Student: The target is the large ribosomal subunit protein uL15, from Opisthokonta: MRNFHVRKSHYWCPTINVEKIWSLIPEHVQRQYSTTKSKAPVIDVVQSGYHKVLGKGKLPKQPVIVKAKFFSKRAEEKIKKVGGACLLVA

The starting binder is a nanobody: QVQLQESGGGLVQAGGSLRLSCAASGSSISYLIAGWYRQAPGKQREFVAISDEKYAGYAGSVKGRFTISRDNAKNTVYLQMNSLEPEDTAVYYCNVLKNYVMYWGQGTQVTVSA

Predicted starting complex, target first:
């Protein structure tokens, strides 16, 4: 049992899909943005323990500024489509 | 409460360069997220470049060709655009985020001829 070695631990990279990034902020805060394109929250996925943002699922039609260490092409396109932006943090 | 004025647009041949400027007034932008978006005819306004005081992000289509920078003493954000292509033709808008409100400039036209 103890000799199980996870040789791929250096490839382990916490990821989150675009469909879940809004879940990282409290619901009452989400409501402040839900019907307007003149406001955008800043969601730093790294502060929530994620590194990469991937493109599975849908984003609400609401601008969002996302901070992450990596964005897939699909994630970037979906964030752009809702009027948001991708800020790379090291 | 933040007012933004873009300048530096114009007509340029493919392969050329331009530097856009965005002068901000009404608030310091030193610790604010600021960026550049663009809108081509018949298309949605799209993110081009964004920065805070430490980091920057770029749309994939401009990465390696465009550089966002800022001069906090002049309260100004810049976009250096190199290796311009006809598909970069658009109205370029400066944007600043303050208290989660997006403030926009009036835009400056960039036209890249073949």
């Amino acid at each position: 049992m103890r000799n199980f070695h996870v040789r791929k631990s250096h490839y382990w990279c916490p990821t989150i899909n675009v469909e879940k990034i809004w879940s990282l902020i409290p619901e009452h805060v989400q409501r402040q943005y839900s019907t307007t394109k003149s406001k955008a929250p800043v969601i730093d996925v790294v502060q929530s323990g994620y590194h990469k943002v991937l493109g599975k699922g849908k984003l609400p039609k609401q601008p969002v500024i996302v901070k992450a260490k990596f964005f897939s092409k699909r994630a970037e396109e979906k964030i752009k489509k809702v009027g948001g932006a991708c800020l790379l943090v090291a | 409460q933040v007012q933004l004025q873009e300048s530096g647009g114009g007509l340029v041949q493919a392969g050329g360069s331009l530097r856009l400027s965005c002068a901000a007034s009404g608030s310091s932008i030193s610790y604010l997220i600021a960026g550049w978006y663009r809108q081509a005819p018949g298309k949605q306004r799209e993110f081009v470049a964004i920065s805070d005081e430490k980091y920057a992000g770029y749309a994939g289509s401009v990465k390696g060709r465009f550089t966002i920078s800022r001069d906090n003493a002049k309260n100004t954000v810049y976009l250096q655009m190199n290796s311009l292509e006809p598909e970069d033709t658009a109205v370029y808008y400066c944007n600043v985020l303050k208290n989660y409100v997006m403030y926009w400039g009036q835009g400056t036209q960039v036209t890249v001829s073949a």

Where do they meet?

Tutor: The site includes the target's strand residues Val42, Ile65, Lys67 and Ala85 to Leu88, the loops around Ala40 and Val89, and helical Tyr33, Glu76 and Lys80. The nanobody's CDR2 lies against the strands, its CDR3 follows the Ala40 loop, and its framework reaches Lys80. Numbering is sequential along each chain, without an antibody scheme. All structures and binding effects here are computed, not measured.

Student: We compare each candidate with the parent, the best design so far. What about binder leucine 97 to methionine with tyrosine 100 to phenylalanine, in CDR3?

Tutor: A large predicted loss, with no reliable pose. In the parent, Leu97 grazes target Ala40, Val42 and Ile65, while Tyr100 rests on target Tyr33 and makes a backbone hydrogen bond with Ala40. Either substitution could be responsible.

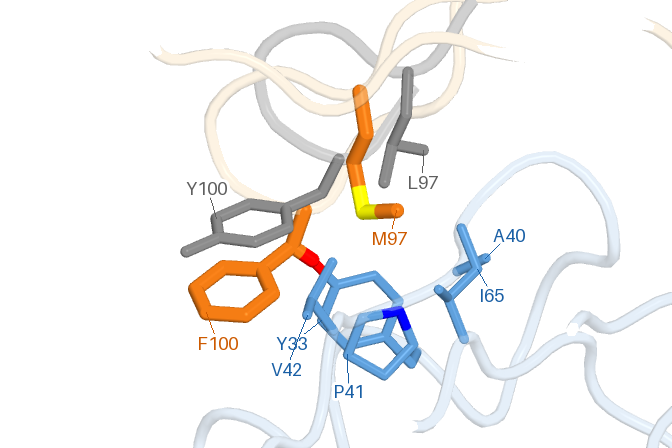
Tyrosine 100 to phenylalanine and leucine 97 to methionine near target Tyr33, Ala40 and Val42, with old side chains gray, new ones orange and target residues blue. The close-ups each come from a single predicted structure, whose polar contacts are dashed; a bond that most other predictions lack is treated as absent in the text.

Student: And tyrosine 55 to leucine with alanine 59 to glutamate, in CDR2?

Tutor: The pair is predicted to destabilize the complex. Residue 55 keeps target Val89 but trades Ala90 for Leu87. Glu59 forms a salt bridge with target Lys80, yet sits near the like-charged Glu76, which may offset the attraction.

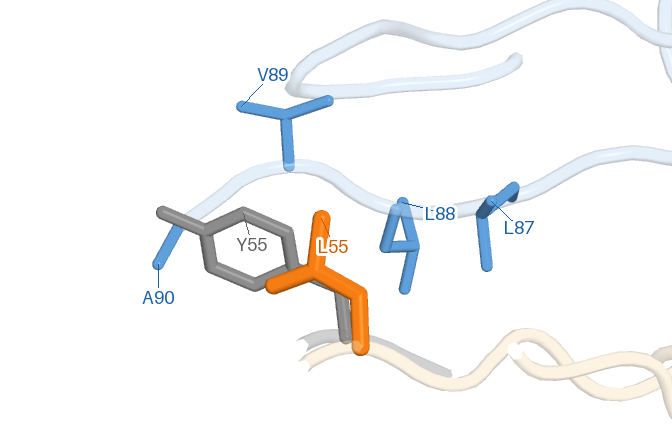
Tyrosine 55 to leucine beside target Leu87 through Ala90.

Student: What does leucine 97 to isoleucine do?

Tutor: It is expected to reduce affinity sharply, and the placement becomes uncertain. Isoleucine is equally large but branches nearer the backbone, so shape may matter here despite leucine's light contact.

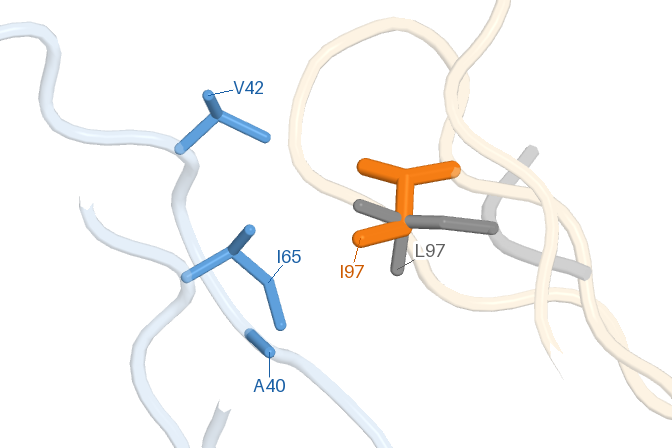
Leucine 97 to isoleucine near target Ala40, Val42 and Ile65.

Student: Alanine 59 to valine?

Tutor: The predicted effect is strongly negative, without a dependable pose. Alanine only brushes target Glu76 and Lys80; a branched, nonpolar group may fit poorly beside these charges.

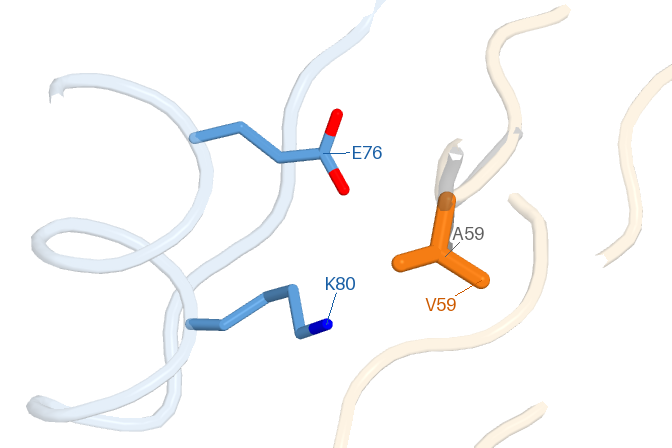
Alanine 59 to valine, overlaid on the parent's pose, by target Glu76 and Lys80.

Student: How about tyrosine 55 to asparagine with valine 101 to asparagine?

Tutor: That is a predicted gain, and this candidate becomes the parent. Asn55 keeps target Val89 and releases Ala90, while Asn101 lies against target Lys39 as valine did. These contacts don't explain the gain, and neither substitution can take sole credit.

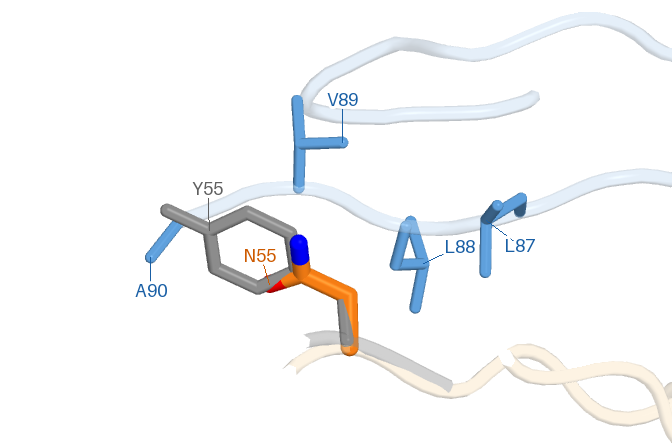
Tyrosine 55 to asparagine beside target Leu87 through Ala90.

Student: Leucine 97 to asparagine with tyrosine 100 to phenylalanine?

Tutor: Together they are expected to reduce affinity. Asn97 hydrogen-bonds to the target's Ala40 backbone and touches Ile65. Phe100 retains tyrosine's contacts, which in this parent include target Pro41 and Val42, and binder Ile33 gains target Ile65 and Leu87. Placing a polar amide among nonpolar groups may cost more than those additions repay.

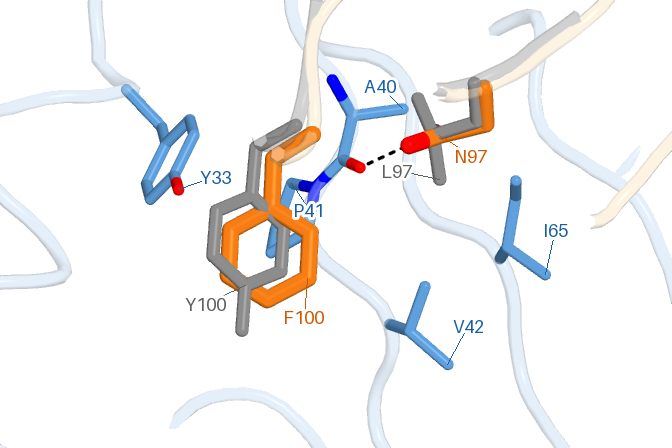
Tyrosine 100 to phenylalanine and leucine 97 to asparagine near target Tyr33, Ala40 and Ile65.

Student: What about glycine 57 to phenylalanine with tyrosine 100 to isoleucine?

Tutor: They are predicted to destabilize the complex severely, leaving no trustworthy pose. Gly57 skims target Cys86 to Leu88, where a ring may lack room, but replacing the Tyr100 ring could also contribute.

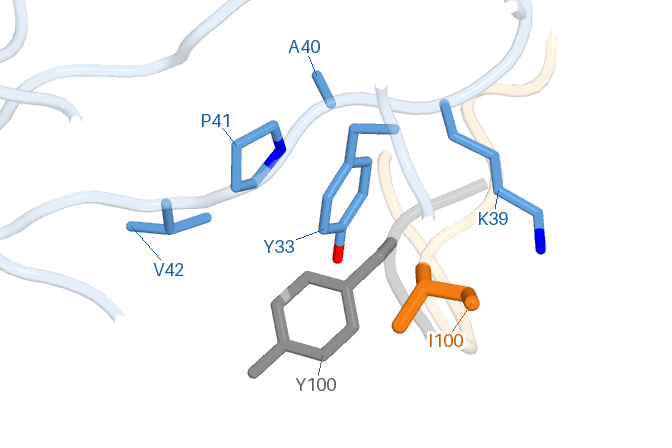
Tyrosine 100 to isoleucine, overlaid on the parent's pose, near target Tyr33, Ala40 and Val42.

Student: Leucine 97 to tryptophan?

Tutor: A large predicted loss, with the binding arrangement unresolved. The bulky indole probably cannot fit where leucine sits, near target Val42 and Ile65.

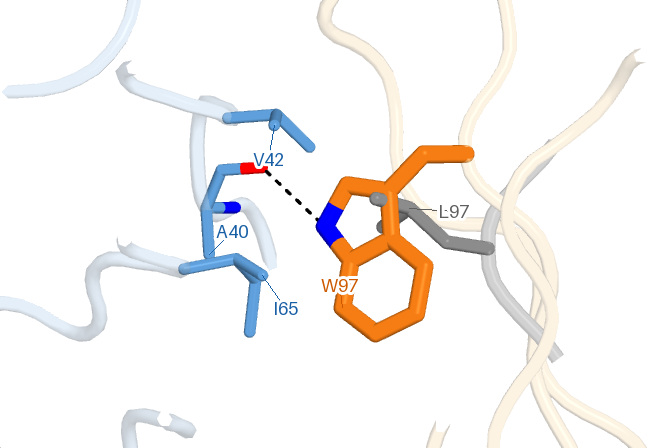
Leucine 97 to tryptophan near target Ala40, Val42 and Ile65.

Student: And methionine 102 to asparagine, in CDR3?

Tutor: Affinity is expected to fall steeply, and no convincing pose emerges. Met102 makes a backbone hydrogen bond with target Ser38 and lies along Lys39, Ala40 and Pro63. A short, polar side chain presumably cannot replace that packing.

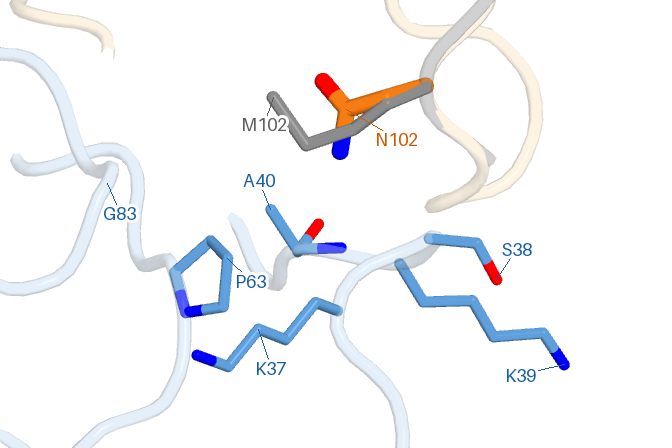
Methionine 102 to asparagine, overlaid on the parent's pose, by target Ser38, Ala40 and Pro63.

Student: What happens with asparagine 55 to glycine?

Tutor: The predicted effect is strongly negative, and the pose is doubtful. Glycine removes the side chain beside target Val89 and may also loosen CDR2.

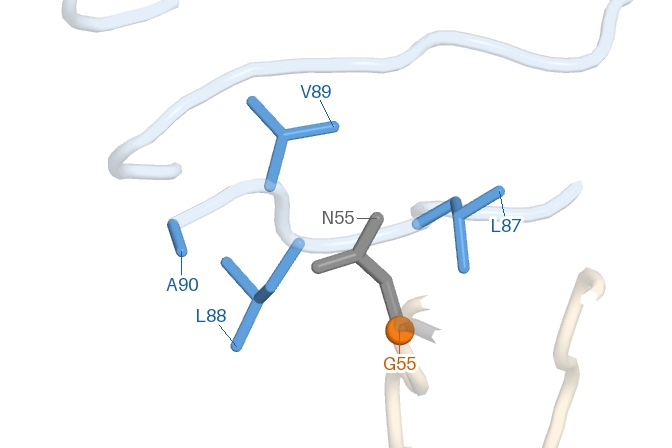
Asparagine 55 to glycine beside target Leu87 through Ala90.

Student: Alanine 56 to leucine, in CDR2?

Tutor: It is predicted to stabilize the complex and is carried forward. Alanine only grazed target Leu87 and Leu88. Leu56 forms a backbone-to-backbone hydrogen bond with Leu88, and binder Asn55 now reaches both target leucines. Leucine's side chain cannot make that bond, so it probably helps by settling the loop against the strand.

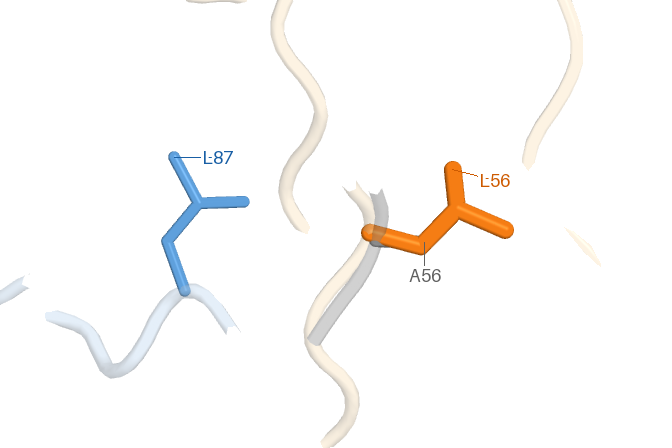
Alanine 56 to leucine beside target Leu87.

Student: Alanine 59 to aspartate?

Tutor: The predicted effect is about neutral, so the parent stays. Asp59 gains a salt bridge with target Lys80 but approaches the negative Glu76. Meanwhile, binder Glu46 loses its bridge to that lysine and binder Phe47 loses its contact with it, suggesting an even exchange.

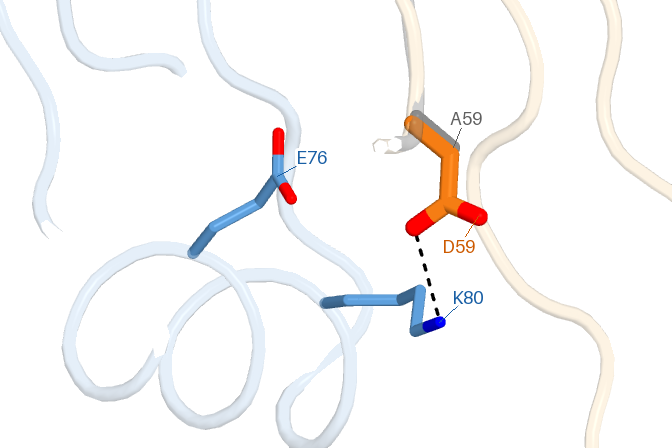
Alanine 59 to aspartate by target Glu76 and Lys80.

Student: What about tyrosine 100 to serine?

Tutor: It is expected to enhance affinity, making this the new parent. Serine gives up target Pro41 and Val42, but keeps the Ala40 backbone bond and the contact with Tyr33, to which it now hydrogen-bonds. A well-placed small polar group seems worth more here than the ring's wider contact.

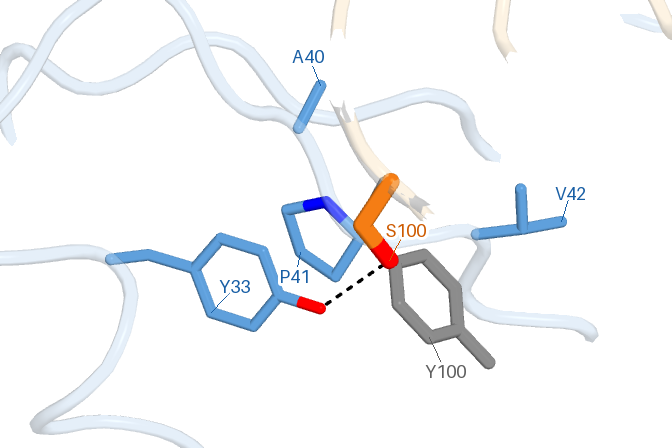
Tyrosine 100 to serine near target Tyr33, Ala40, Pro41 and Val42.

Student: Asparagine 55 to threonine?

Tutor: A large predicted loss. Thr55 keeps target Leu88 and Val89 but loses Leu87, as does binder Asp52, although binder Ile33 gains it. Threonine's branching may distort CDR2, but these modest shifts don't fully explain so large an effect.

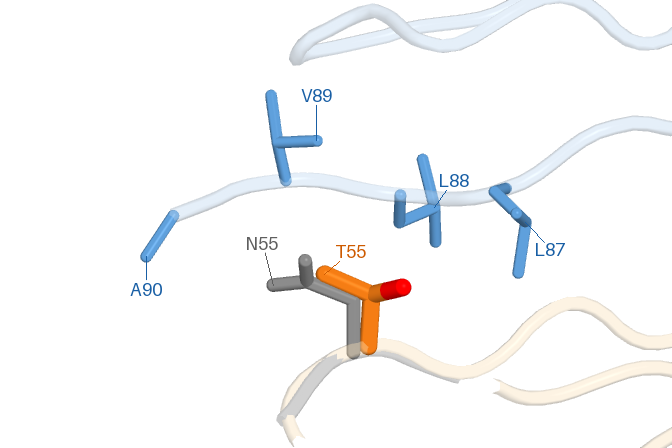
Asparagine 55 to threonine beside target Leu87, Leu88 and Val89.

Student: And aspartate 52 to glutamate, in CDR2?

Tutor: Predicted affinity is essentially unchanged, and Asp52 stays. Glutamate preserves the salt bridge with target Lys67 while losing contact with Leu87, which suggests that charge matters more than length.

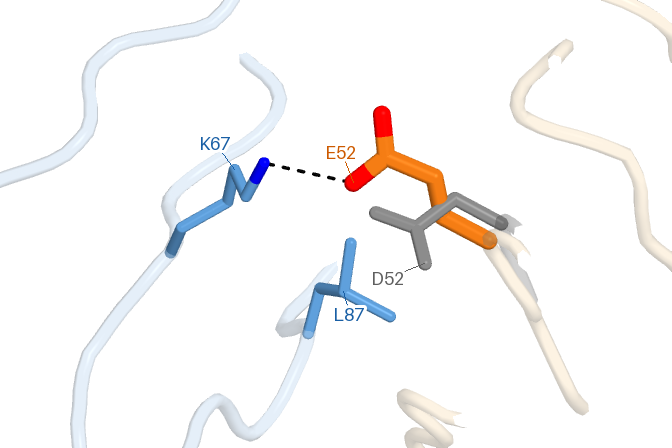
Aspartate 52 to glutamate by target Lys67 and Leu87.

Student: Asparagine 55 to threonine with leucine 97 to phenylalanine?

Tutor: This is predicted to destabilize the complex greatly, and the pose is unreliable. Thr55, beside target Val89, was already unfavorable alone, so the cost of a ring near target Val42 and Ile65 cannot be separated out.

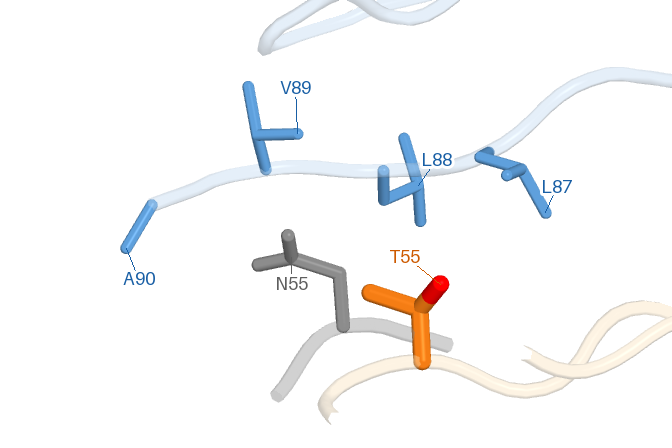
Asparagine 55 to threonine near target Leu87 through Ala90.

Student: How about aspartate 52 to asparagine with tyrosine 58 to valine, both in CDR2?

Tutor: The predicted effect is strongly negative, with no credible placement. Neutral asparagine cannot form a salt bridge with target Lys67, a plausible cause. However, valine also removes a ring that brushes target Glu76 and Cys86.

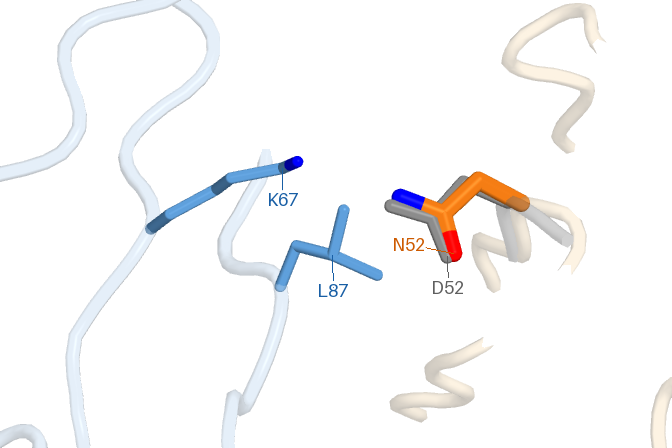
Aspartate 52 to asparagine, overlaid on the parent's pose, by target Lys67 and Leu87.

Student: Tyrosine 58 to tryptophan?

Tutor: No appreciable change is predicted, so the parent stands. The larger ring reaches target Leu88, apparently without net benefit.

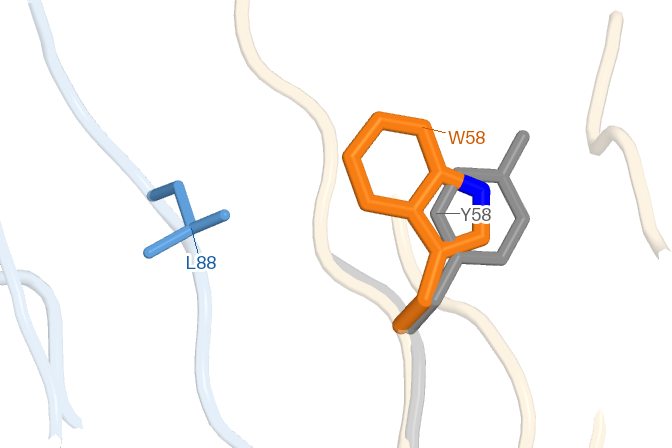
Tyrosine 58 to tryptophan beside target Leu88.

Student: Which design comes out best overall?

Tutor: The one carrying Asn55, Leu56, Ser100 and Asn101, with a large predicted gain over the start and a confidently modelled interface: QVQLQESGGGLVQAGGSLRLSCAASGSSISYLIAGWYRQAPGKQREFVAISDEKNLGYAGSVKGRFTISRDNAKNTVYLQMNSLEPEDTAVYYCNVLKNSNMYWGQGTQVTVSA

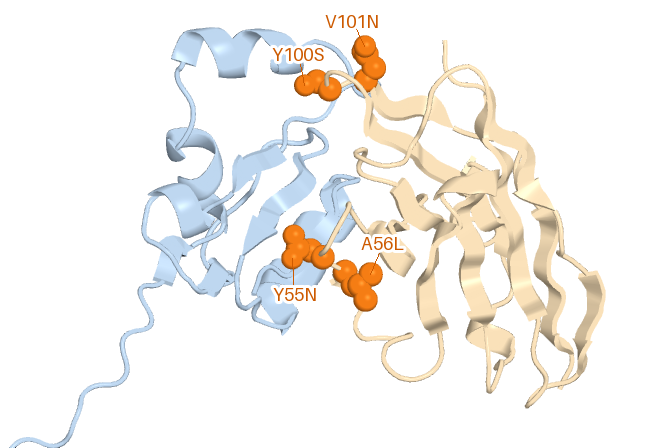
The final complex, with the target pale blue, the binder pale orange and the substituted side chains as orange spheres.

Student: So what does this target want from a binder?

Tutor: The predictions favor backbone pairing, from binder Leu56 to target Leu88 and from binder Ser100 and Met102 to target Ala40 and Ser38. They favor serine's small hydroxyl beside target Tyr33, methionine's long nonpolar chain by target Pro63, and asparagine at binder position 55, introduced alongside Asn101.

Either acid serves at binder position 52, facing target Lys67. Binder Glu46 pairs with target Lys80, while binder Ile33, Phe47 and Ile50 cover the nonpolar strands, although those roles rest on modelled contacts alone.

The predictions argue for keeping binder Leu97, and against isoleucine or tryptophan there, glycine or threonine at 55, valine at 59 and asparagine at 102. An extra acid aimed at target Lys80 brings no predicted gain.